Client: The site is a largely helical surface where leucine, methionine and alanine lie among charged side chains. How does a binder cover the greasy parts without stranding a charge away from water? The target is an Arc-like DNA binding domain-containing protein from Chloroflexota.

Target sequence: MALQTVTLRLPDLIYRQIERSARRMRRSVEDELVVVVSSALPTLEDLPADIVDDLAQLAYLTDAELWQAARSALSRRDSERMQALLLKRQCEELSTAEEREAKRLAYRSDRTMLVRAQAAVLLKDRGHDISSLRPTLAAA

Starting minibinder: NAFERLLEALSEFFPNKAIAYVLARRFMRLAGPDGDSERSLAEVFEMFRDDLRESFDDPEEFEEILEALYEEDE

Structure prediction before any mutation:
């Protein structure tokens, strides 16, 4: 069985993170990189490419940028419209245009939740207290 | 185990299994490996509860999914 060889250049931050993990696991940087990539591939095959790109880019963000990403939200208008369409679907069929709108809003909601969750994971891994990310209830 | 229960619950919210899987792994990372996992999962769910509730069209089924995840036996 032949192995493939690739040559790549890693950002210094990424290299140092892999190097620390490799030392902890007592293997080479190259072996650790193979493990990390191999363990990620099955999960990424079925995600839309723009979501995969968004999630991959979060690792390069500053802490301030990660806090902004972790607090991102679907707009109130989009949230209300999505809920209205879902409730309507319980009682009757949606038109073709309404089904497209519901799918677009659901996709935006899914993307937002994944970005928030990944940003929160990265902040926690960097040592931050993420308890401030709890949902905010509107005051009456 | 907690991951499998979480994945089953999230699969009810996300028909795309890849999204449910990725989110479930992120929730487990947020809850941490060493705490009370059910209590930690409840705290993580509270971070996203409003979005999950608004994306789910059956409020009674939503509450059933949460109860199953928390293992509230009576």
């Amino acid at each position: 069985m032949a192995l493939q060889t690739v040559t790549l250049r890693l950002p210094d931050l990424i290299y140092r993170q892999i190097e620390r993990s490799a030392r902890r696991m007592r293997r080479s940087v190259e072996d650790e990189l193979v493990v990390v990539v191999s363990s990620a591939l099955p999960t990424l095959e079925d995600l839309p490419a723009d979501i995969v790109d968004d999630l991959a880019q979060l690792a390069y963000l500053t802490d301030a940028e990660l806090w902004q990403a972790a607090r991102s939200a679907l707009s109130r208008r989009d949230s209300e419209r999505m809920q209205a369409l879902l409730l309507k679907r319980q009682c009757e069929e949606l038109s073709t245009a309404e089904e497209r709108e519901a799918k677009r809003l659901a996709y935006r909601s899914d993307r937002t939740m994944l970005v928030r969750a990944q940003a929160a994971v990265l902040l926690k891994d960097r040592g931050h207290d993420i308890s401030s990310l709890r949902p905010t209830l509107a005051a009456a | 185990n907690a991951f499998e229960r979480l994945l089953e619950a999230l699969s009810e919210f996300f028909p795309n299994k890849a999204i449910a899987y990725v989110l479930a792994r992120r929730f487990m990372r947020l809850a941490g490996p060493d705490g009370d996992s059910e209590r930690s999962l409840a705290e993580v769910f509270e971070m996203f509860r409003d979005d999950l509730r608004e994306s789910f069209d059956d409020p009674e089924e939503f509450e059933e999914i949460l109860e199953a995840l928390y293992e509230e036996d009576e």

Consultant: It has to match both shape and polarity. Every structure and binding outcome here is computed, not measured. Each design is compared with the parent, the best design so far, and substitutions are always in the binder.

Client: Take L30M. Leu30, on the binder's second helix, rests against target Ala120 and Val121, and its backbone hydrogen-bonds to target Lys124.

Consultant: By the model, this design is about as likely to bind as the parent, so Leu30 stays. Methionine touches target Ala117, Ala120 and Ile130 and keeps the backbone bond. One flexible, nonpolar chain apparently stands in for another.

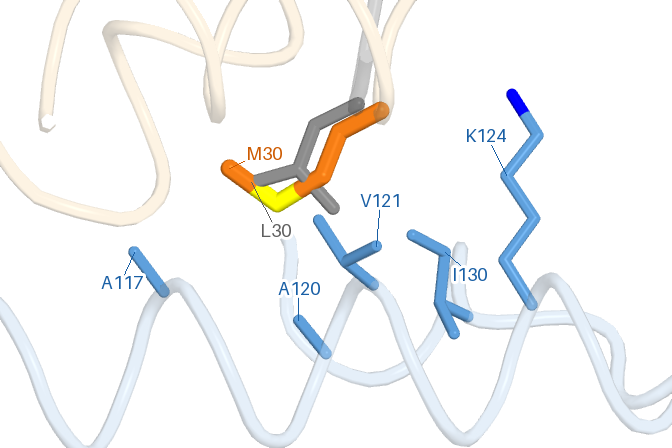
L30M beside target Ala117, Ala120, Val121, Lys124 and Ile130, with the old side chain gray, the new one orange and target residues blue. These views use one predicted model apiece and draw its polar contacts as dashes; the text counts only contacts that most of the models share.

Client: What about S55R? Ser55, on the third helix, only grazes target Met82 and Leu86.

Consultant: The model makes it more likely to bind, and it becomes the parent. Arginine forms a salt bridge with target Asp110, probably supplying both the reach and the charge that serine lacks.

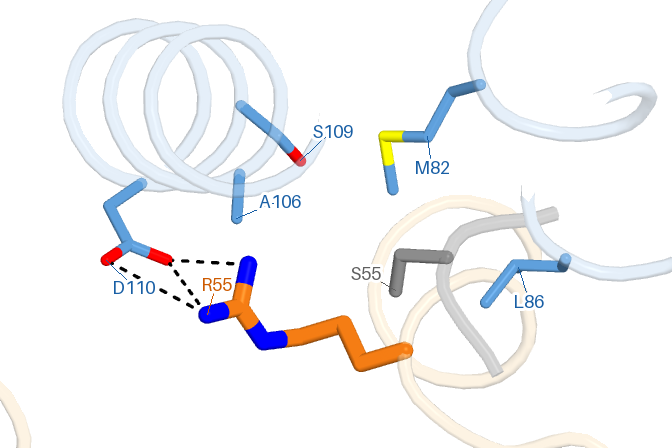
S55R with target Met82, Leu86, Ala106, Ser109 and Asp110.

Client: And F48A? Phe48, also on the third helix, lies against target Met113, Arg116 and Ala117.

Consultant: Binding is far less likely in the prediction, which finds no reliable arrangement for the pair. Cutting the ring back to a methyl group presumably leaves a gap in the interface.

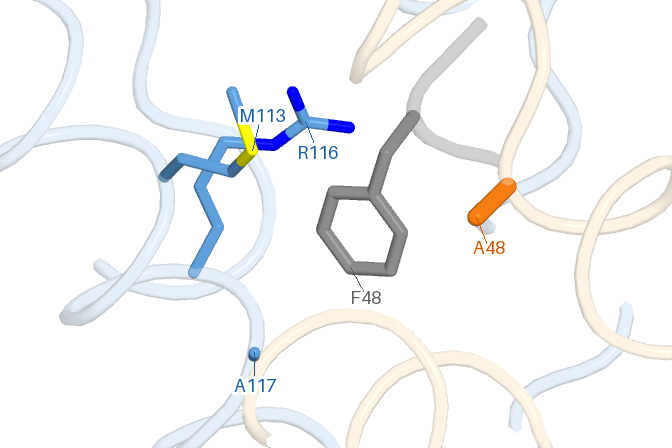
F48A laid onto the parent's pose, with target Met113, Arg116 and Ala117.

Client: Suppose that ring becomes isoleucine, F48I.

Consultant: This too is far less likely to bind, by the model, and has no dependable pose. Being nonpolar seems insufficient: a branched chain may not cover the surface as a broad, flat ring does. Phe48 remains.

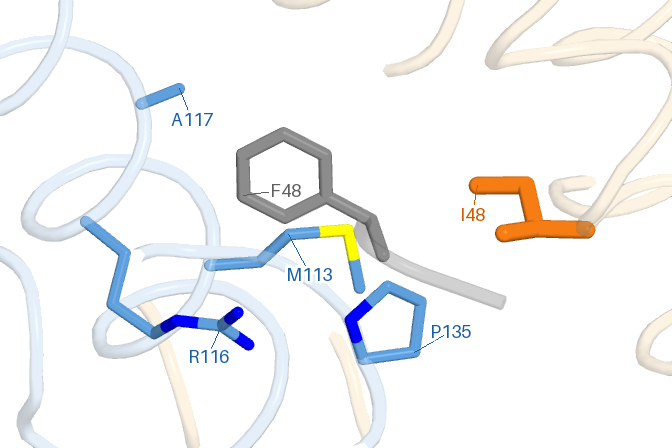
F48I superimposed on the parent's pose, near target Met113, Arg116, Ala117 and Pro135.

Client: How does E46W fare? Glu46, on the third helix, just brushes target Pro135.

Consultant: It is predicted to be less likely to bind and is dropped. Tryptophan does settle against that proline, so the contacts don't explain the decline.

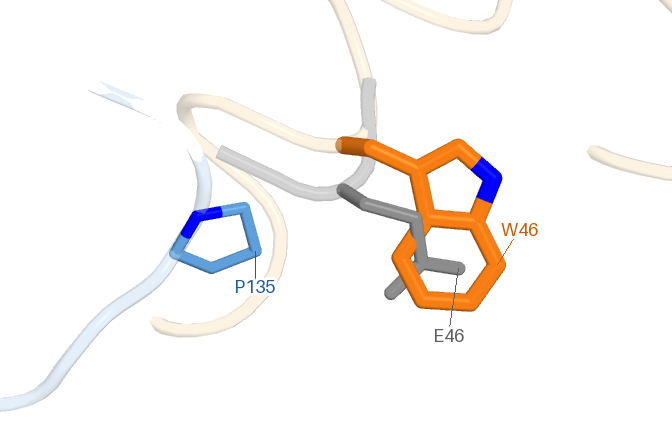
E46W next to target Pro135.

Client: In I19V, the residue replaced sits on the second helix, against target Asp110 and Leu114.

Consultant: That design is more likely to bind, by the model, so Val19 joins Arg55 in the parent. Valine meets the same partners. Perhaps a side chain one carbon smaller fits more comfortably, though the contacts alone give no reason.

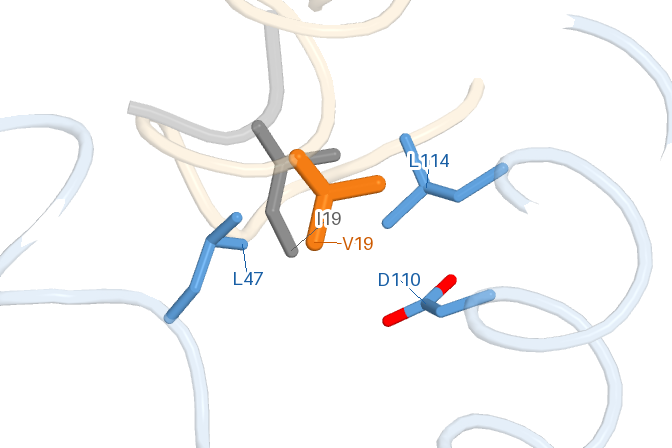
I19V among target Leu47, Asp110 and Leu114.

Client: What of R39Y? The binder's loop residue Arg39 touches target Ile130 and hydrogen-bonds to Ser131, near the like charge of Lys124.

Consultant: The computed likelihood of binding hardly moves, and Arg39 stays. Tyrosine lies against target Lys124, Ile130 and Ser131, hydrogen-bonding to Asp129 and the Ile130 backbone. However, binder Arg29 and Leu30 lose their backbone bonds to target Lys124, so gains and losses may cancel.

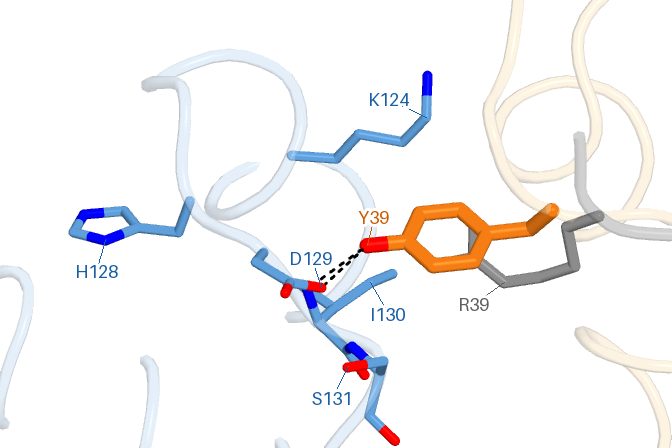
R39Y with target Lys124, His128, Asp129, Ile130 and Ser131.

Client: Consider D50Q. Asp50, on the third helix, hydrogen-bonds to target Thr136.

Consultant: The model rates it far less likely to bind and cannot place it with confidence. Aspartate's short reach or negative charge may matter, but that bond alone hardly explains so large a fall. Asp50 is kept.

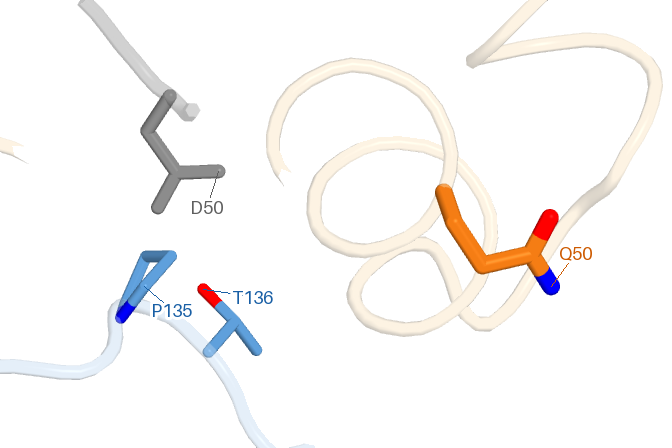
D50Q laid onto the parent's pose, beside target Pro135 and Thr136.

Client: And its neighbor, in D51F? Asp51 touches target Met113 and forms a salt bridge with Arg116.

Consultant: Here the design is far less likely to bind, by the model, with no trustworthy pose, and is set aside. Phenylalanine probably deprives the target arginine of its counter-charge while crowding the space beside it.

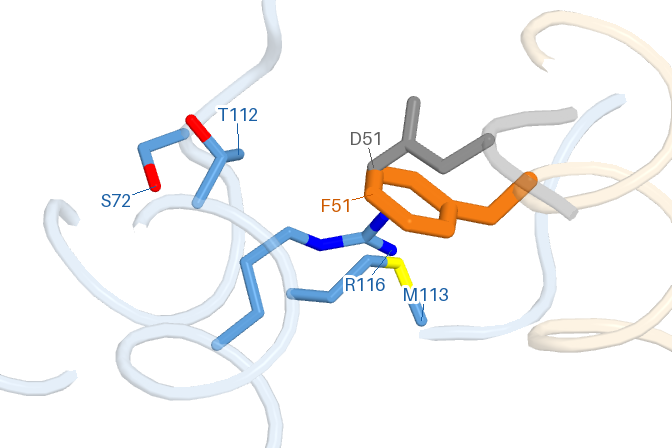
D51F overlaid on the parent's pose, with target Ser72, Thr112, Met113 and Arg116.

Client: E54Q changes another third-helix acid, one that hydrogen-bonds to target Ser79.

Consultant: It is neither more nor less likely to bind in the model, so Glu54 stays. Glutamine makes the same bond, which suggests that this serine needs a polar partner but not a charged one.

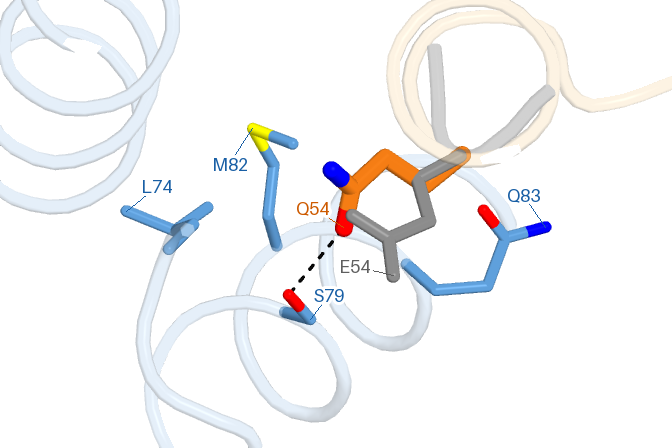
E54Q near target Leu74, Ser79, Met82 and Gln83.

Client: What happens with A18I? Ala18, on the second helix, meets target Thr43, Asp46 and Leu47.

Consultant: Predicted binding is about as likely as before, and the parent stands. Isoleucine touches target Asp46 and Leu47 but not Thr43. Elsewhere, binder Tyr21 reaches target Met1, and binder Pro33 reaches target Met25. There seems to be room for bulk here, but little reward.

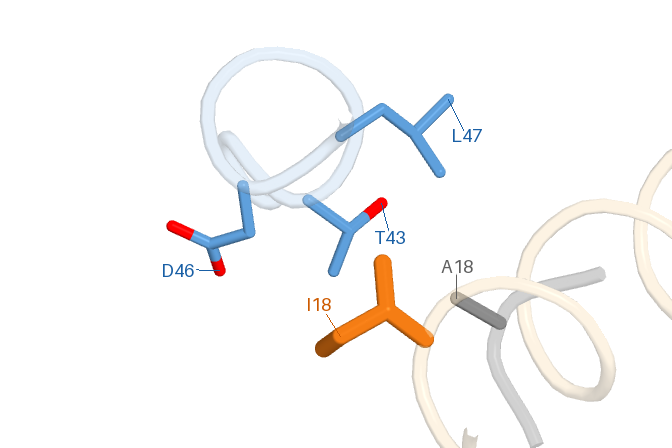
A18I with target Thr43, Asp46 and Leu47.

Client: How about F14Y? Phe14, in a binder loop, leans on target Met113.

Consultant: By the model it is more likely to bind, and Tyr14 is carried forward. The ring stays on target Met113, which binder Phe27 now touches and binder Leu52 leaves. Binder Met47 also loses its backbone bond to target Arg116. The hydroxyl shows no hydrogen bond to the target, so the benefit may come from repacking around the methionine.

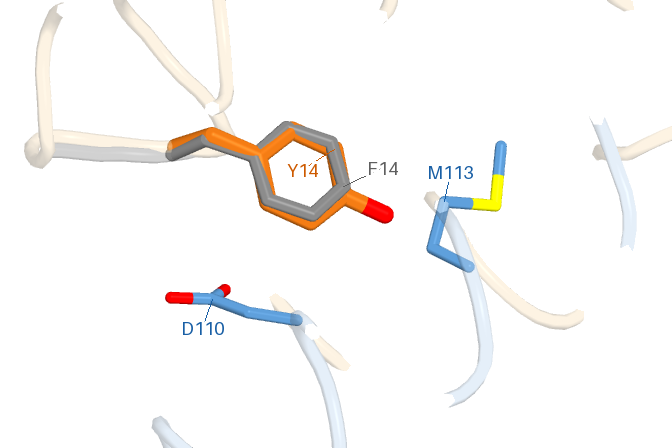
F14Y beside target Asp110 and Met113.

Client: Now L30F. Leu30 still contacts target Ala120 and Val121, with its backbone bonded to Lys124.

Consultant: This design is far less likely to bind, the model says, and its placement is uncertain. A rigid ring is probably too bulky for a space that accepts leucine or methionine.

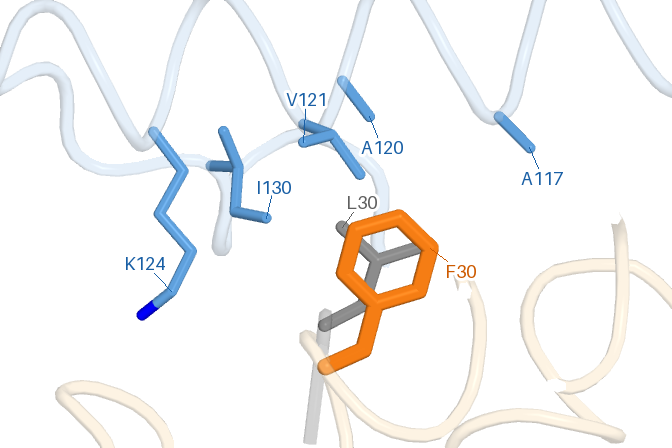
L30F among target Ala117, Ala120, Val121, Lys124 and Ile130.

Client: And L30Q, in place of that same leucine?

Consultant: Again binding is modelled as far less likely, with no convincing pose. Glutamine resembles methionine in size, so the likely trouble is burying a polar amide against nonpolar groups. Leu30 is retained.

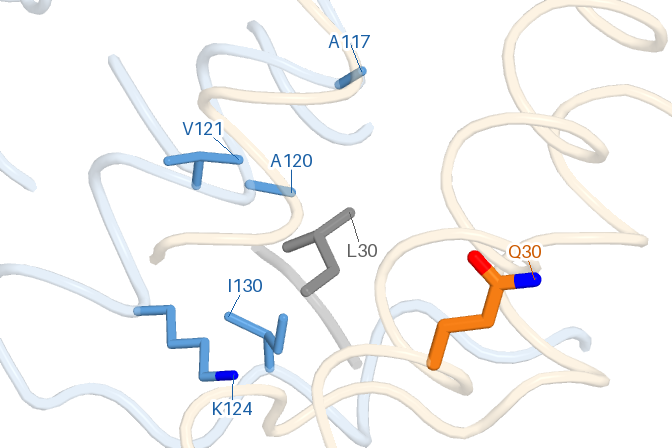
L30Q laid onto the parent's pose, with target Ala117, Ala120, Val121, Lys124 and Ile130.

Client: What does R55T do? Arg55 currently lies along target Ser109, hydrogen-bonds to it and pairs with Asp110.

Consultant: It leaves the design less likely to bind, by the model, so arginine stays. Threonine merely skims target Met82, Leu86 and Ser109. Like serine, it is short and neutral, which supports the idea that reaching the aspartate matters.

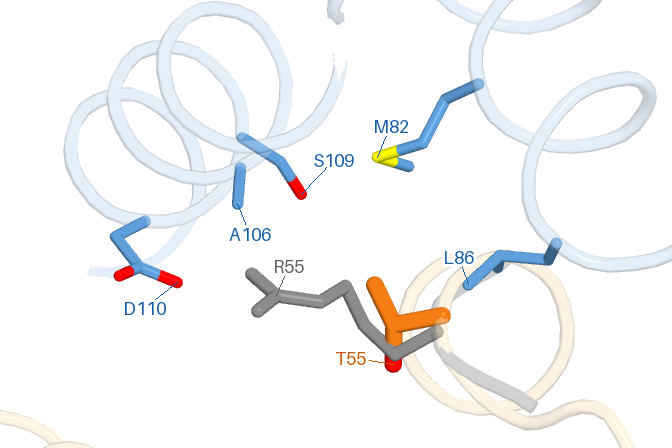
R55T with target Met82, Leu86, Ala106, Ser109 and Asp110.

Client: Take A31P. Ala31, in the loop after the second helix, hydrogen-bonds through its backbone to target Lys124.

Consultant: The prediction is that it is far less likely to bind, and Ala31 remains. Proline keeps that bond, but binder Pro33 loses its own to the lysine. New contacts, binder Phe27 with target Ala117 and binder Asp57 with target Leu87, do not compensate. Proline's restricted backbone may distort the loop, though the contacts only partly explain the drop.

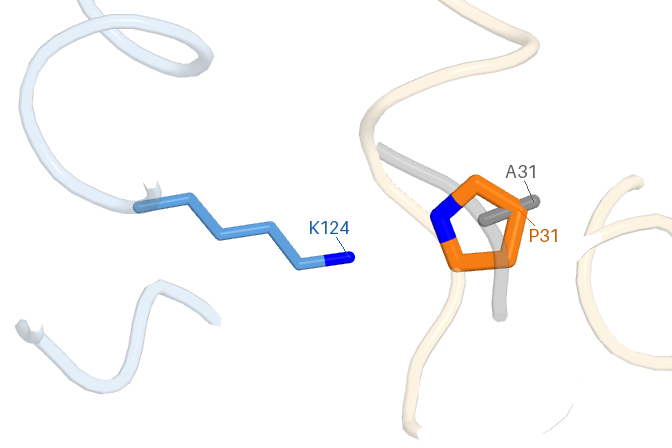
A31P next to target Lys124.

Client: What about V19R? Val19 sits against target Asp110 and Leu114.

Consultant: It is far less likely to bind, by the model, and no credible complex emerges. Despite the nearby acid, a long, charged chain probably cannot fit where even isoleucine does less well than valine. Val19 stays.

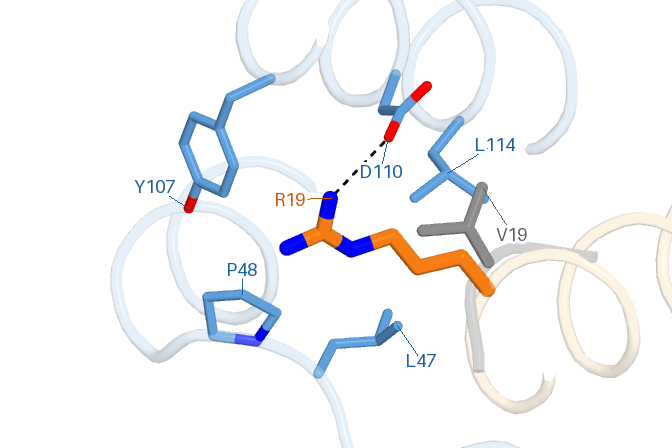
V19R superimposed on the parent's pose, near target Leu47, Pro48, Tyr107, Asp110 and Leu114.

Client: And V22A? Val22, on the second helix, contacts target Leu47 and Leu114.

Consultant: The model finds it more likely to bind, making it the new parent. Alanine touches target Glu45 and Leu47, while binder Ala18 loses contact with that leucine. Binder Arg25 and Arg26 gain salt bridges to target Glu45. Removing bulk plausibly lets the target's acidic loop approach those arginines.

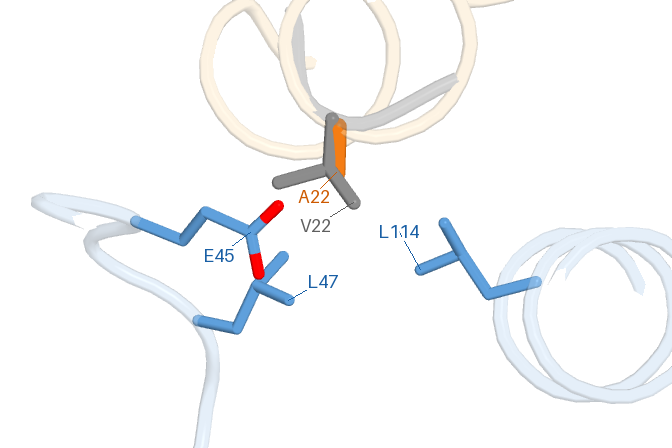
V22A with target Glu45, Leu47 and Leu114, the old binder laid onto the new pose.

Client: Which design comes out best overall?

Consultant: That one, carrying F14Y+I19V+V22A+S55R. By the model it is far more likely to bind than the starting design, and its interface is predicted with confidence.

Final sequence: NAFERLLEALSEFYPNKAVAYALARRFMRLAGPDGDSERSLAEVFEMFRDDLRERFDDPEEFEEILEALYEEDE

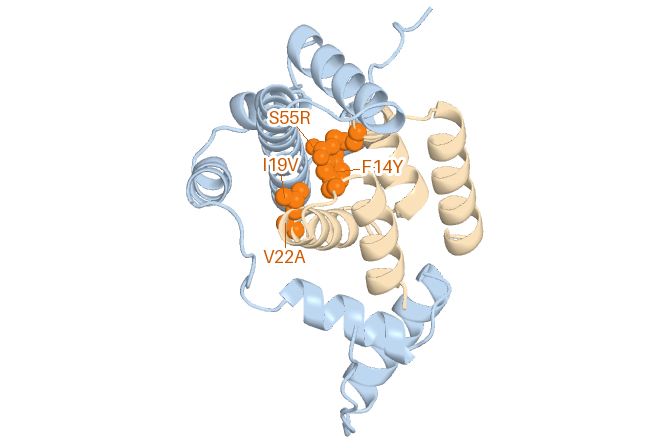
The whole final complex, with the target pale blue, the binder pale orange and side chains that differ from the start as orange spheres.

Client: So what does this target want from a binder?

Consultant: The predictions favor closely fitted nonpolar cover for the target helix bearing Met113, Leu114, Ala117, Ala120 and Val121. On the binder, that means the Phe48 ring, leucine or methionine at 30, tyrosine at 14, and compact side chains at 19 and 22, valine and alanine respectively.

Around that core they favor paired charges: binder Asp51 with target Arg116, binder Arg55 with target Asp110, and binder Arg25 and Arg26 with target Glu45. Binder Asp50 is worth keeping, as is the backbone geometry of the loop that meets target Lys124. Binder positions 18, 39 and 54 accept the substitutions tried, without gain.

They disfavor shrinking binder Phe48 or Arg55, a ring or amide at 30, arginine at 19, proline at 31, and replacing the acids at 46 or 51 with aromatics. In these predictions, fit and charge pairing count for more than simply adding nonpolar bulk.